Fitting a helical minibinder to the active site of thioredoxin

The surface around a thioredoxin active site poses an awkward chemical problem. Glycine, proline and other nonpolar residues lie next to a tryptophan and the catalytic cysteines, with charged side chains close by. A binder has to cover the greasy parts while giving the charges either a partner or continued access to water.

The target here was a thioredoxin from the fungal family Mycenaceae, and the starting design was a helical minibinder of 79 residues. Each variant was made from the running best and compared with it. All the structures and binding outcomes were predicted by computer, and none was measured.

Target sequence: MSMPVEVHSIQEWNNIVEASRAAGKTIVVDFHAEWCGPCKVIAPRFNQLASQNPQVQFLRVDVDEQSQIAEAFHITAMPTFFAIKDQSVVGTLRGADPKALAHLVRQHAGPNPPVAPSALNDKENSQPAVSYL

Starting binder: SDEEIEEDFEELVEFLGELLRAFLEDLEEILRRAGERSEEEVIEAIRALIAMYREAVEMLLGGLQDLIEAYIEYVRRAQ

Here is the predicted structure of the unmutated complex.
Amino acid sequence: MSMPVEVHSIQEWNNIVEASRAAGKTIVVDFHAEWCGPCKVIAPRFNQLASQNPQVQFLRVDVDEQSQIAEAFHITAMPTFFAIKDQSVVGTLRGADPKALAHLVRQHAGPNPPVAPSALNDKENSQPAVSYL
Amino acid sequence: SDEEIEEDFEELVEFLGELLRAFLEDLEEILRRAGERSEEEVIEAIRALIAMYREAVEMLLGGLQDLIEAYIEYVRRAQ
Repeated sequence: MSMPVEVHSIQEWNNIVEASRAAGKTIVVDFHAEWCGPCKVIAPRFNQLASQNPQVQFLRVDVDEQSQIAEAFHITAMPTFFAIKDQSVVGTLRGADPKALAHLVRQHAGPNPPVAPSALNDKENSQPAVSYL
Repeated sequence: SDEEIEEDFEELVEFLGELLRAFLEDLEEILRRAGERSEEEVIEAIRALIAMYREAVEMLLGGLQDLIEAYIEYVRRAQ
């Protein structure tokens, strides 16, 4: 039912990040390219995770079409995935690893449906602030 | 758990098979279009393709190593 959203502009990115923050939703974003075979191989698993976790906002960013966003995240390998909560990166996965991807989502997805969950602070870096791209 | 490790292993093997299939399809496309390119262009395209899939395979092999180590640890604790 829920499907990832392909981001087509910096304005769209900023709007989604703010809407997700306001709704208390974690974002999981897939940085990919059309020439990247492994990106294509893992994409069905990313889509499956999106359908299974409607409480999470799944995004896809084409690094060639959205080079400014990709540069802000220092993308050096593909695919790369980030989990973002409250405008901060809380998890990173570089590479097409379906087990690690499922774990990244599970670790940050929160309850389904939403409840007032207790805070789980893992003392991670709050860099970069992603809402000001 | 032992069942979770086995399921993760099966998923890894399935995913490696999908990567191999995708690699072979991409390679076949490069070779199908080889007559449209110089020999140097074909060689470079093949090198880039191999490098990309090698990186993906190396990541998954690292994951396999992690699963094996987890299984050994599980067996030791279940003693």

In the starting model, the binder's first helix laid Phe15 and Leu19 over a nonpolar patch that included the target's Pro38, Val41, Ile42 and Pro98. On the same helix, Asp8 met target Lys99 and Glu18 met target Arg45. From the second helix, Met52, Tyr53 and Ala56 gathered around the target's Trp35 to Pro38 segment, while Met59 reached target Gly95 and Asp97.

The first substitution, L19F, replaced a first-helix leucine that rested against the target's Pro38 and Val41. It was predicted to be severely damaging. The variant could not be placed reliably on the target, so any explanation is tentative, but a rigid aromatic ring may have been too bulky for the space that leucine filled.

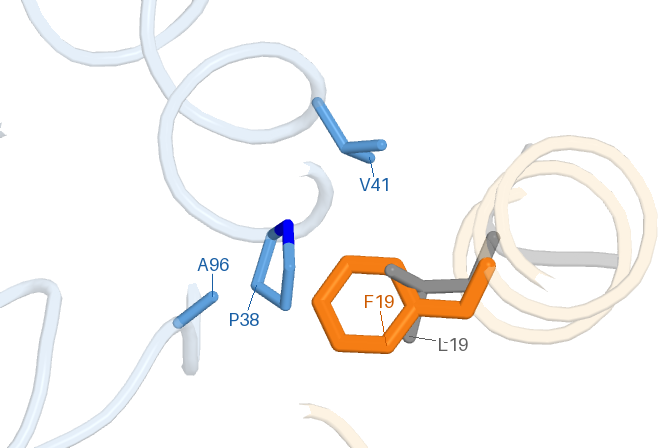
L19F near target Pro38, Val41 and Ala96, with the old side chain in gray, the new one in orange and target residues in blue. Dashes in these pictures mark polar contacts in a single prediction; a bond that most other predictions lack is treated as absent in the text.

E18F changed the neighboring glutamate, which formed a salt bridge with target Arg45. This variant came out far behind in the prediction, and its binding orientation was uncertain. Phenylalanine cannot supply a negative charge, so losing the ion pair is a plausible cause.

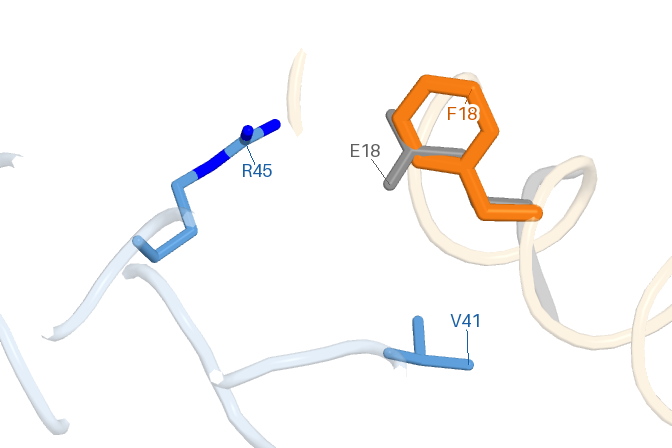
E18F beside the target's Val41 and Arg45.

Farther along the first helix, D26L replaced an aspartate that only grazed target Gly37. The substitution was predicted to impair binding greatly. No dependable arrangement of the complex emerged, and so faint an original contact does not explain the size of the loss.

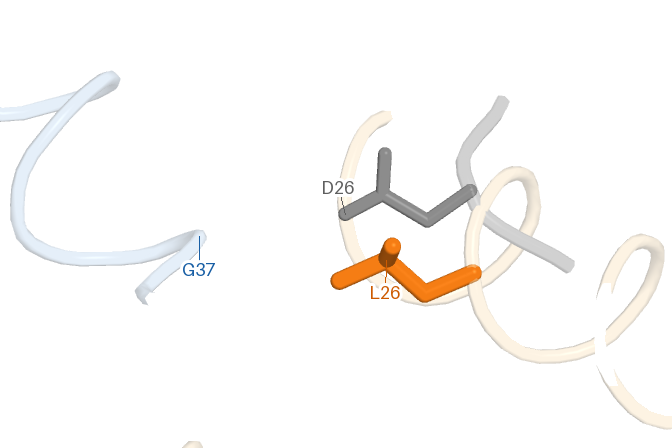
D26L and the target's Gly37.

L67V shortened a second-helix leucine that lay just within reach of target Lys99. It was predicted to be tolerated, with no real gain, and the starting design remained the running best. Valine made no consistent contact with the target, suggesting that this position contributed little to the interface.

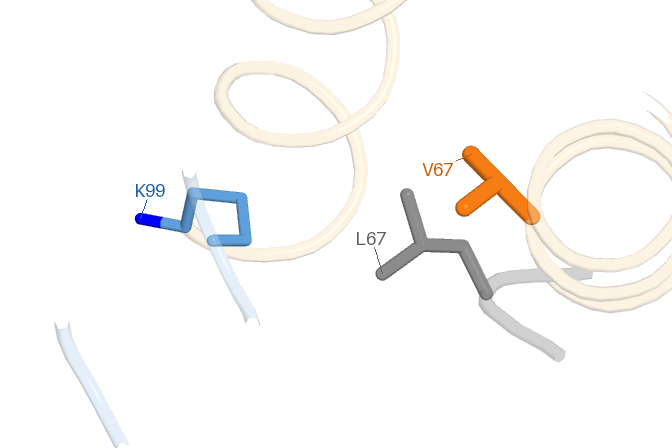
L67V near target Lys99.

M59I altered the second-helix methionine that lay against the target's Gly95 and Asp97. It was predicted to improve binding, and the variant became the running best. Isoleucine touched the same residues, so the contacts alone do not account for the gain. Its shorter, less flexible side chain may have settled more easily against the target loop in this particular arrangement.

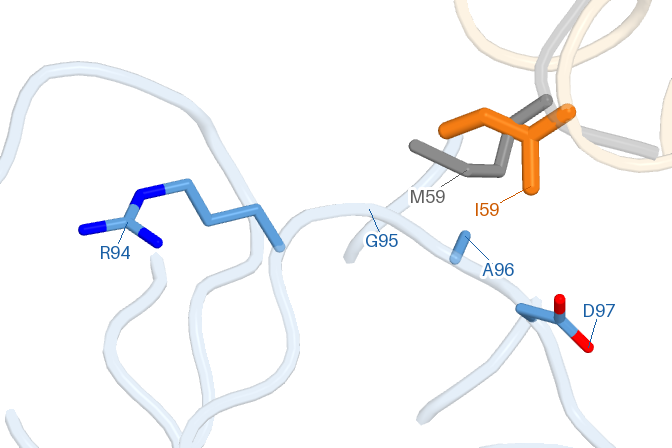
M59I alongside target Arg94, Gly95, Ala96 and Asp97.

I59G then removed that side chain from its place against target Gly95 and Asp97. This was expected to reduce affinity sharply. Glycine kept no regular contact with the target. The position probably needed a side chain to reach the loop, and glycine's flexible backbone may also have weakened the binder's helix.

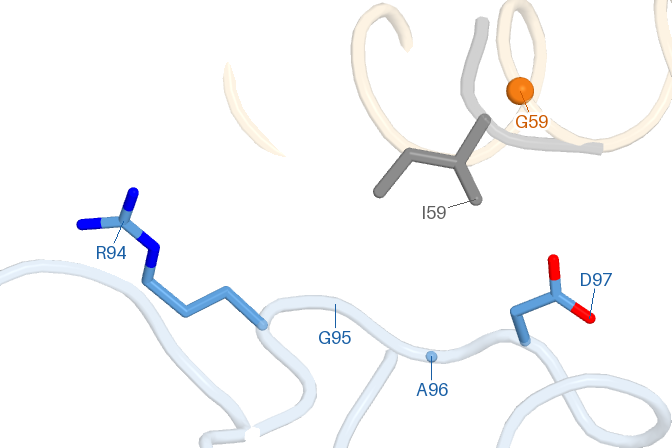
I59G facing the target's Arg94 to Asp97 segment.

With Ile59 retained, A22S added a hydroxyl to a first-helix alanine that brushed target Val41. Predicted binding was essentially unchanged, and the substitution was not kept. Serine made only glancing contact with target Gly37 and Val41, so there seemed to be room for a small polar group but little for it to do.

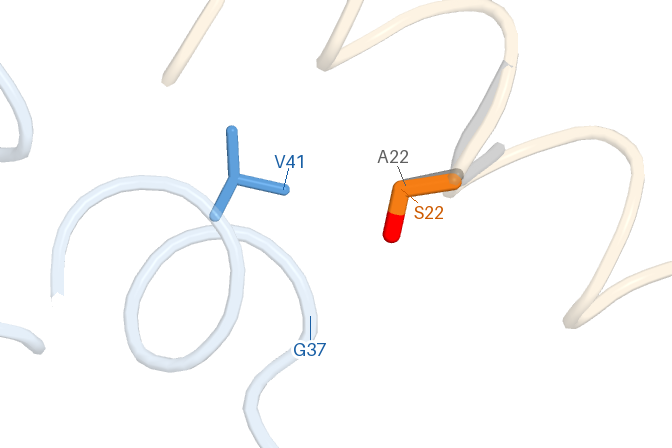
A22S with target Gly37 and Val41.

Y53R exchanged the second-helix tyrosine that covered the target's Gly37 and Pro38. The prediction put this variant far behind the running best, without a trustworthy placement on the target. An aromatic ring can lie flat against glycine and proline, and a flexible, charged arginine was probably a poor replacement for that surface.

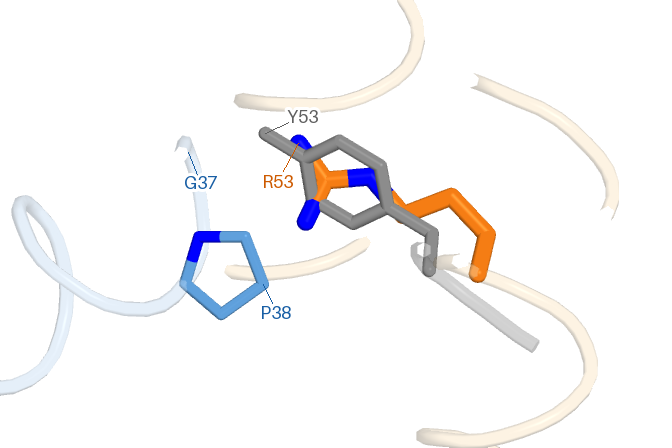
Y53R laid onto the earlier design's pose, near target Gly37 and Pro38.

F15V trimmed the binder phenylalanine that spanned the target's Val41, Ile42, Arg45, Ala96 and Pro98. It was predicted to be tolerated, though it did not displace the running best. Valine reached only Arg45 and Pro98, and other contacts shifted. The binder's Glu11 and Glu14 formed salt bridges with target Arg45, Glu11 also met target Pro98, and Ile59 left target Gly95 and Asp97. The new ion pairs may have offset the lost nonpolar contact.

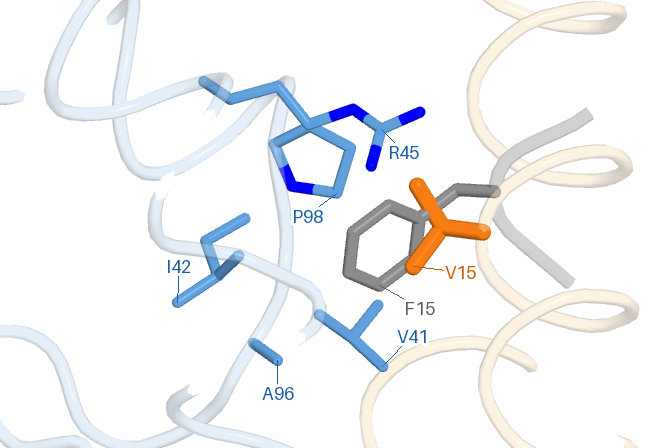
F15V among the target's Val41, Ile42, Arg45, Ala96 and Pro98.

F15W put a larger ring in place of the same phenylalanine, over the same patch. It was predicted to diminish binding greatly. Tryptophan still touched target Val41, Ile42 and Pro98, but not Arg45 or Ala96. Binder Glu18 also lost its salt bridge to Arg45, and binder Leu12 lost contact with Pro98. The extra bulk seems to have disturbed its neighbors without bringing anything in return.

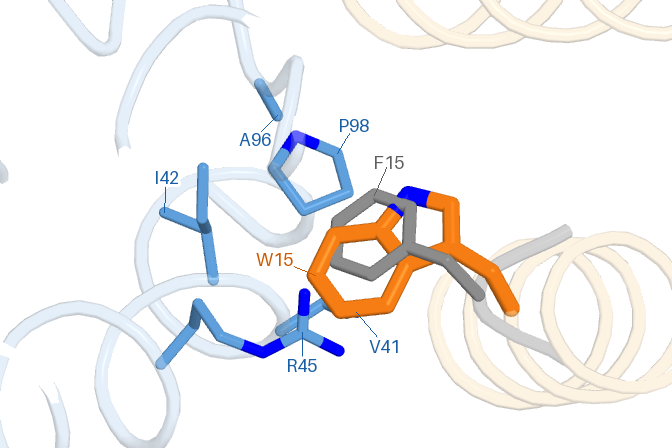
F15W with target Val41, Ile42, Arg45, Ala96 and Pro98.

F15E introduced a negative charge where the phenylalanine had touched both that nonpolar patch and target Arg45. It came out far behind in the prediction. The new glutamate paired with Arg45, as did binder Glu11, and both Glu15 and binder Leu60 touched target Pro98. However, binder Glu18 lost Arg45 and binder Asp8 lost target Lys99. Since valine had been tolerated, the likely problem was the cost of drawing a charged group out of water onto a greasy surface.

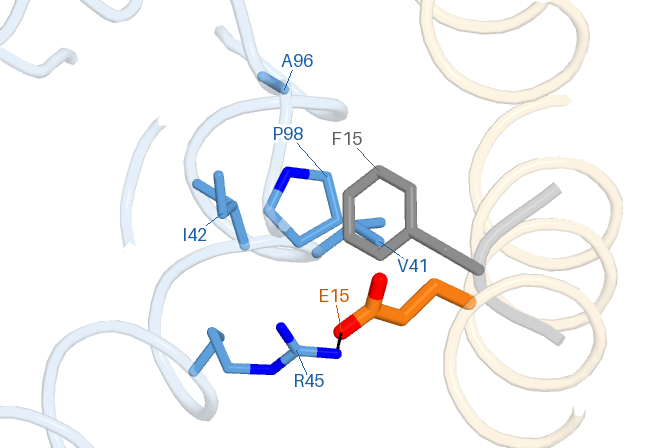
F15E near the target's Arg45, with Val41, Ile42, Ala96 and Pro98 also drawn.

One helical turn away, E11V replaced a glutamate that skimmed target Pro98. The predicted effect was neutral, so the glutamate stayed. Valine sat more fully against the proline, but this added nonpolar contact was apparently too small to matter.

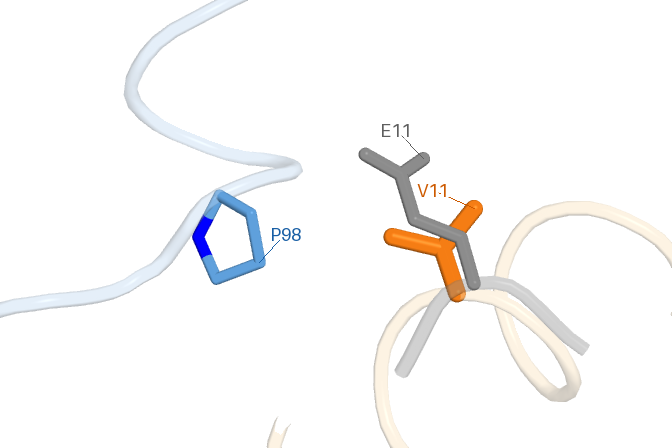
E11V next to target Pro98.

A56L enlarged the second-helix alanine that sat against target Pro38. The substitution was predicted to be highly damaging, and the model found no convincing way to seat the binder. Alanine probably let the helix approach the proline more closely than leucine could allow.

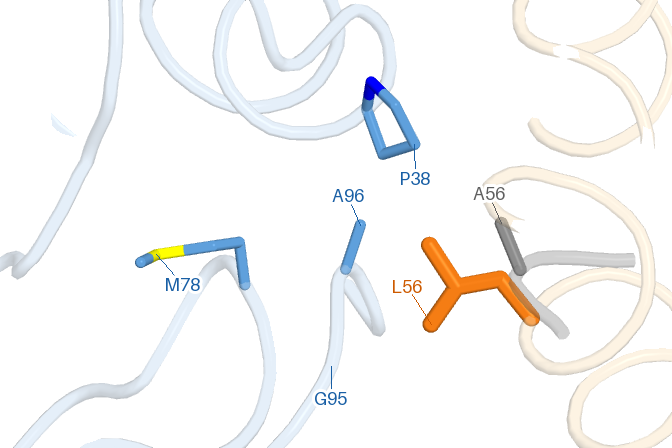
A56L with the target's Pro38, Met78, Gly95 and Ala96.

D26L was next made in the design carrying Ile59, again removing the aspartate at the fringe of target Gly37. It was expected to reduce affinity substantially. The leucine found no lasting partner on the target, which left the loss unexplained by direct contacts. Aspartate may have helped through longer-range attraction to positive charges, or simply suited a water-exposed position better.

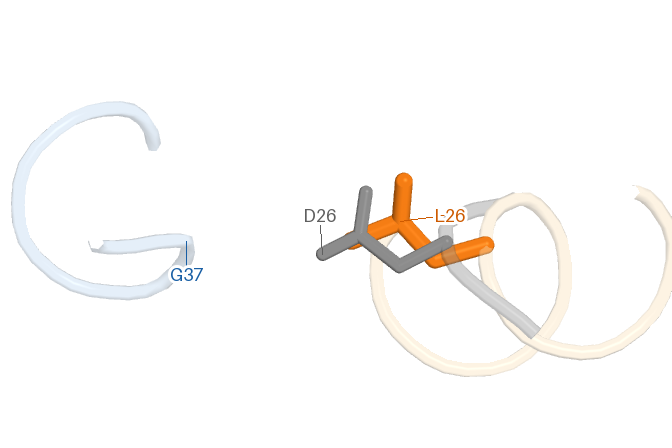
D26L in the Ile59 design, near target Gly37.

L64N changed a second-helix leucine that had no persistent contact with the target. It was predicted to boost binding, and the running best now carried M59I/L64N. Asparagine formed a hydrogen bond with target Asp97, and binder Leu60 came to rest against that same aspartate. Meanwhile, the binder's Asp8, Leu12 and Ile59 lost their packing against target Lys99, Pro98 and Gly95, respectively. An amide can donate a hydrogen bond to a carboxylate, as leucine's side chain cannot, and the closer engagement of Asp97 probably outweighed those losses.

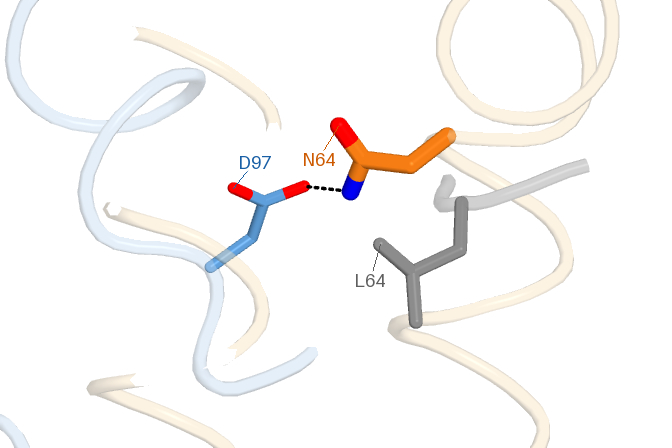
L64N and target Asp97, with the old binder laid onto the new pose.

In this new background, F15Q placed a neutral amide where the phenylalanine had stretched from target Val41, Ile42 and Arg45 to Ala96 and Pro98. It was predicted to impair binding severely. Glutamine kept contact only with Pro98. Together with the glutamate result, this suggested that the patch disfavored polar side chains even when they carried no charge.

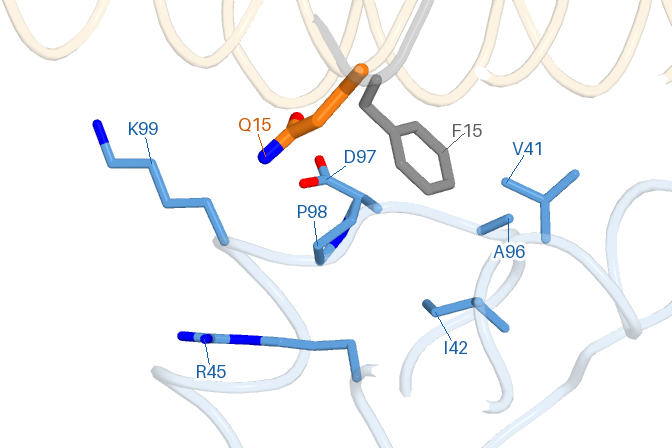
F15Q amid target Val41, Ile42, Arg45 and the Ala96 to Lys99 segment.

A56L was then made in the M59I/L64N design, where the alanine still sat against target Pro38. The variant fell far behind in the prediction. Leucine touched target Pro38, Met78 and Gly95, but binder Phe15 lost target Ile42 and binder Tyr53 lost target Gly37. The larger side chain seems to have acted as a wedge, gaining contacts of its own while loosening those of the aromatic residues.

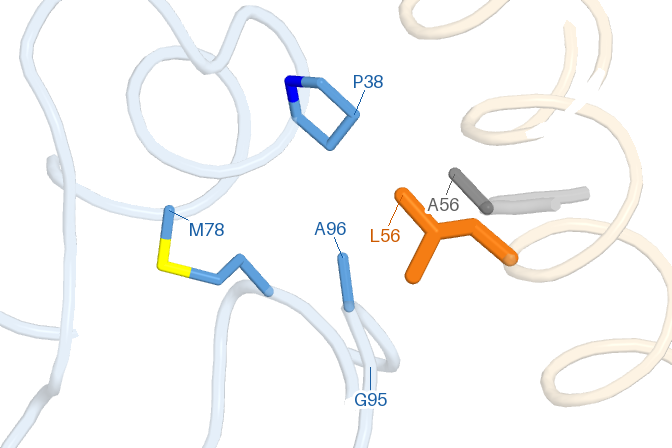
A56L in the M59I/L64N design, beside target Pro38, Met78, Gly95 and Ala96.

Y53S swapped the tyrosine over target Gly37 and Pro38 for a much smaller hydroxyl-bearing residue. It was predicted to diminish binding, plainly though not drastically. Serine had no stable contact with the target, while binder Asp26 gained a salt bridge to target Lys40. That pairing may have softened the loss, but both substitutions at position 53 pointed to the value of the ring.

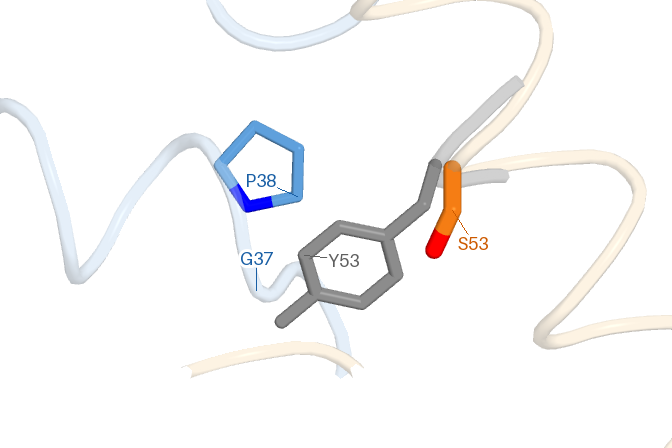
Y53S by the target's Gly37 and Pro38.

I59M restored the original methionine in place of an isoleucine that by now leaned on target Arg94. The variant came out about level in the prediction, and isoleucine was kept. Methionine reached target Ala77, Arg94 and Gly95, with no evident benefit from the wider contact. Isoleucine's earlier advantage therefore seemed to depend on its surroundings, fading once Asn64 was present.

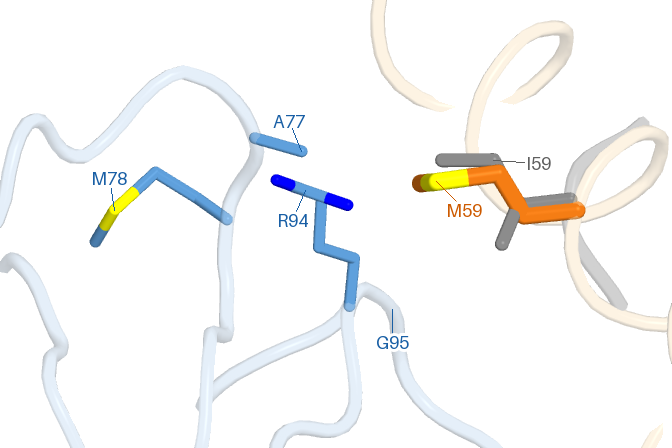
I59M with target Ala77, Met78, Arg94 and Gly95.

The best design overall was M59I/L64N, which came out far ahead of the start in the prediction and had a confidently modelled interface. It preserved the original contacts of the binder's Phe15, Glu18, Leu19, Met52, Tyr53 and Ala56. Ile59 lay against target Arg94, Leu60 and Asn64 engaged target Asp97, and in the final model Asp8 met target Lys99 through a salt bridge.

Final binder: SDEEIEEDFEELVEFLGELLRAFLEDLEEILRRAGERSEEEVIEAIRALIAMYREAVEILLGGNQDLIEAYIEYVRRAQ

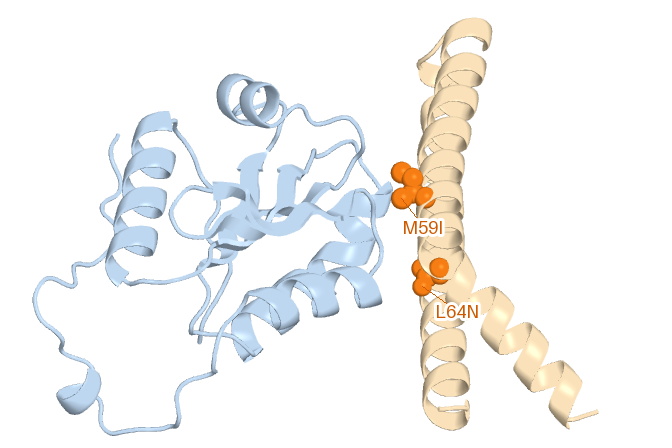
The final complex, with the target in pale blue, the binder in pale orange and the side chains that differ from the start as orange spheres.

For this target, the predictions favored a closely sized nonpolar face over Pro38, Val41, Ile42 and Pro98. On the binder, that meant leucine at position 19, a tyrosine ring at 53, a small alanine at 56 and phenylalanine at 15, where valine was also tolerated. Met52 covered target Trp35, Cys36 and Pro38, although its importance was never tested. Position 59 appeared to need a substantial nonpolar side chain, with isoleucine and methionine about equal in the final design.

Around that face, the predictions favored polar partners for the target's charges, especially an acidic residue at binder position 18 for Arg45 and a hydrogen-bonding asparagine at 64 for Asp97. They also favored keeping the binder's Asp26 over a leucine, despite its slight direct contact. The changes to avoid were added bulk at 15, 19 or 56, a polar side chain at 15, glycine at 59, and loss of either the charge at 18 or the ring at 53.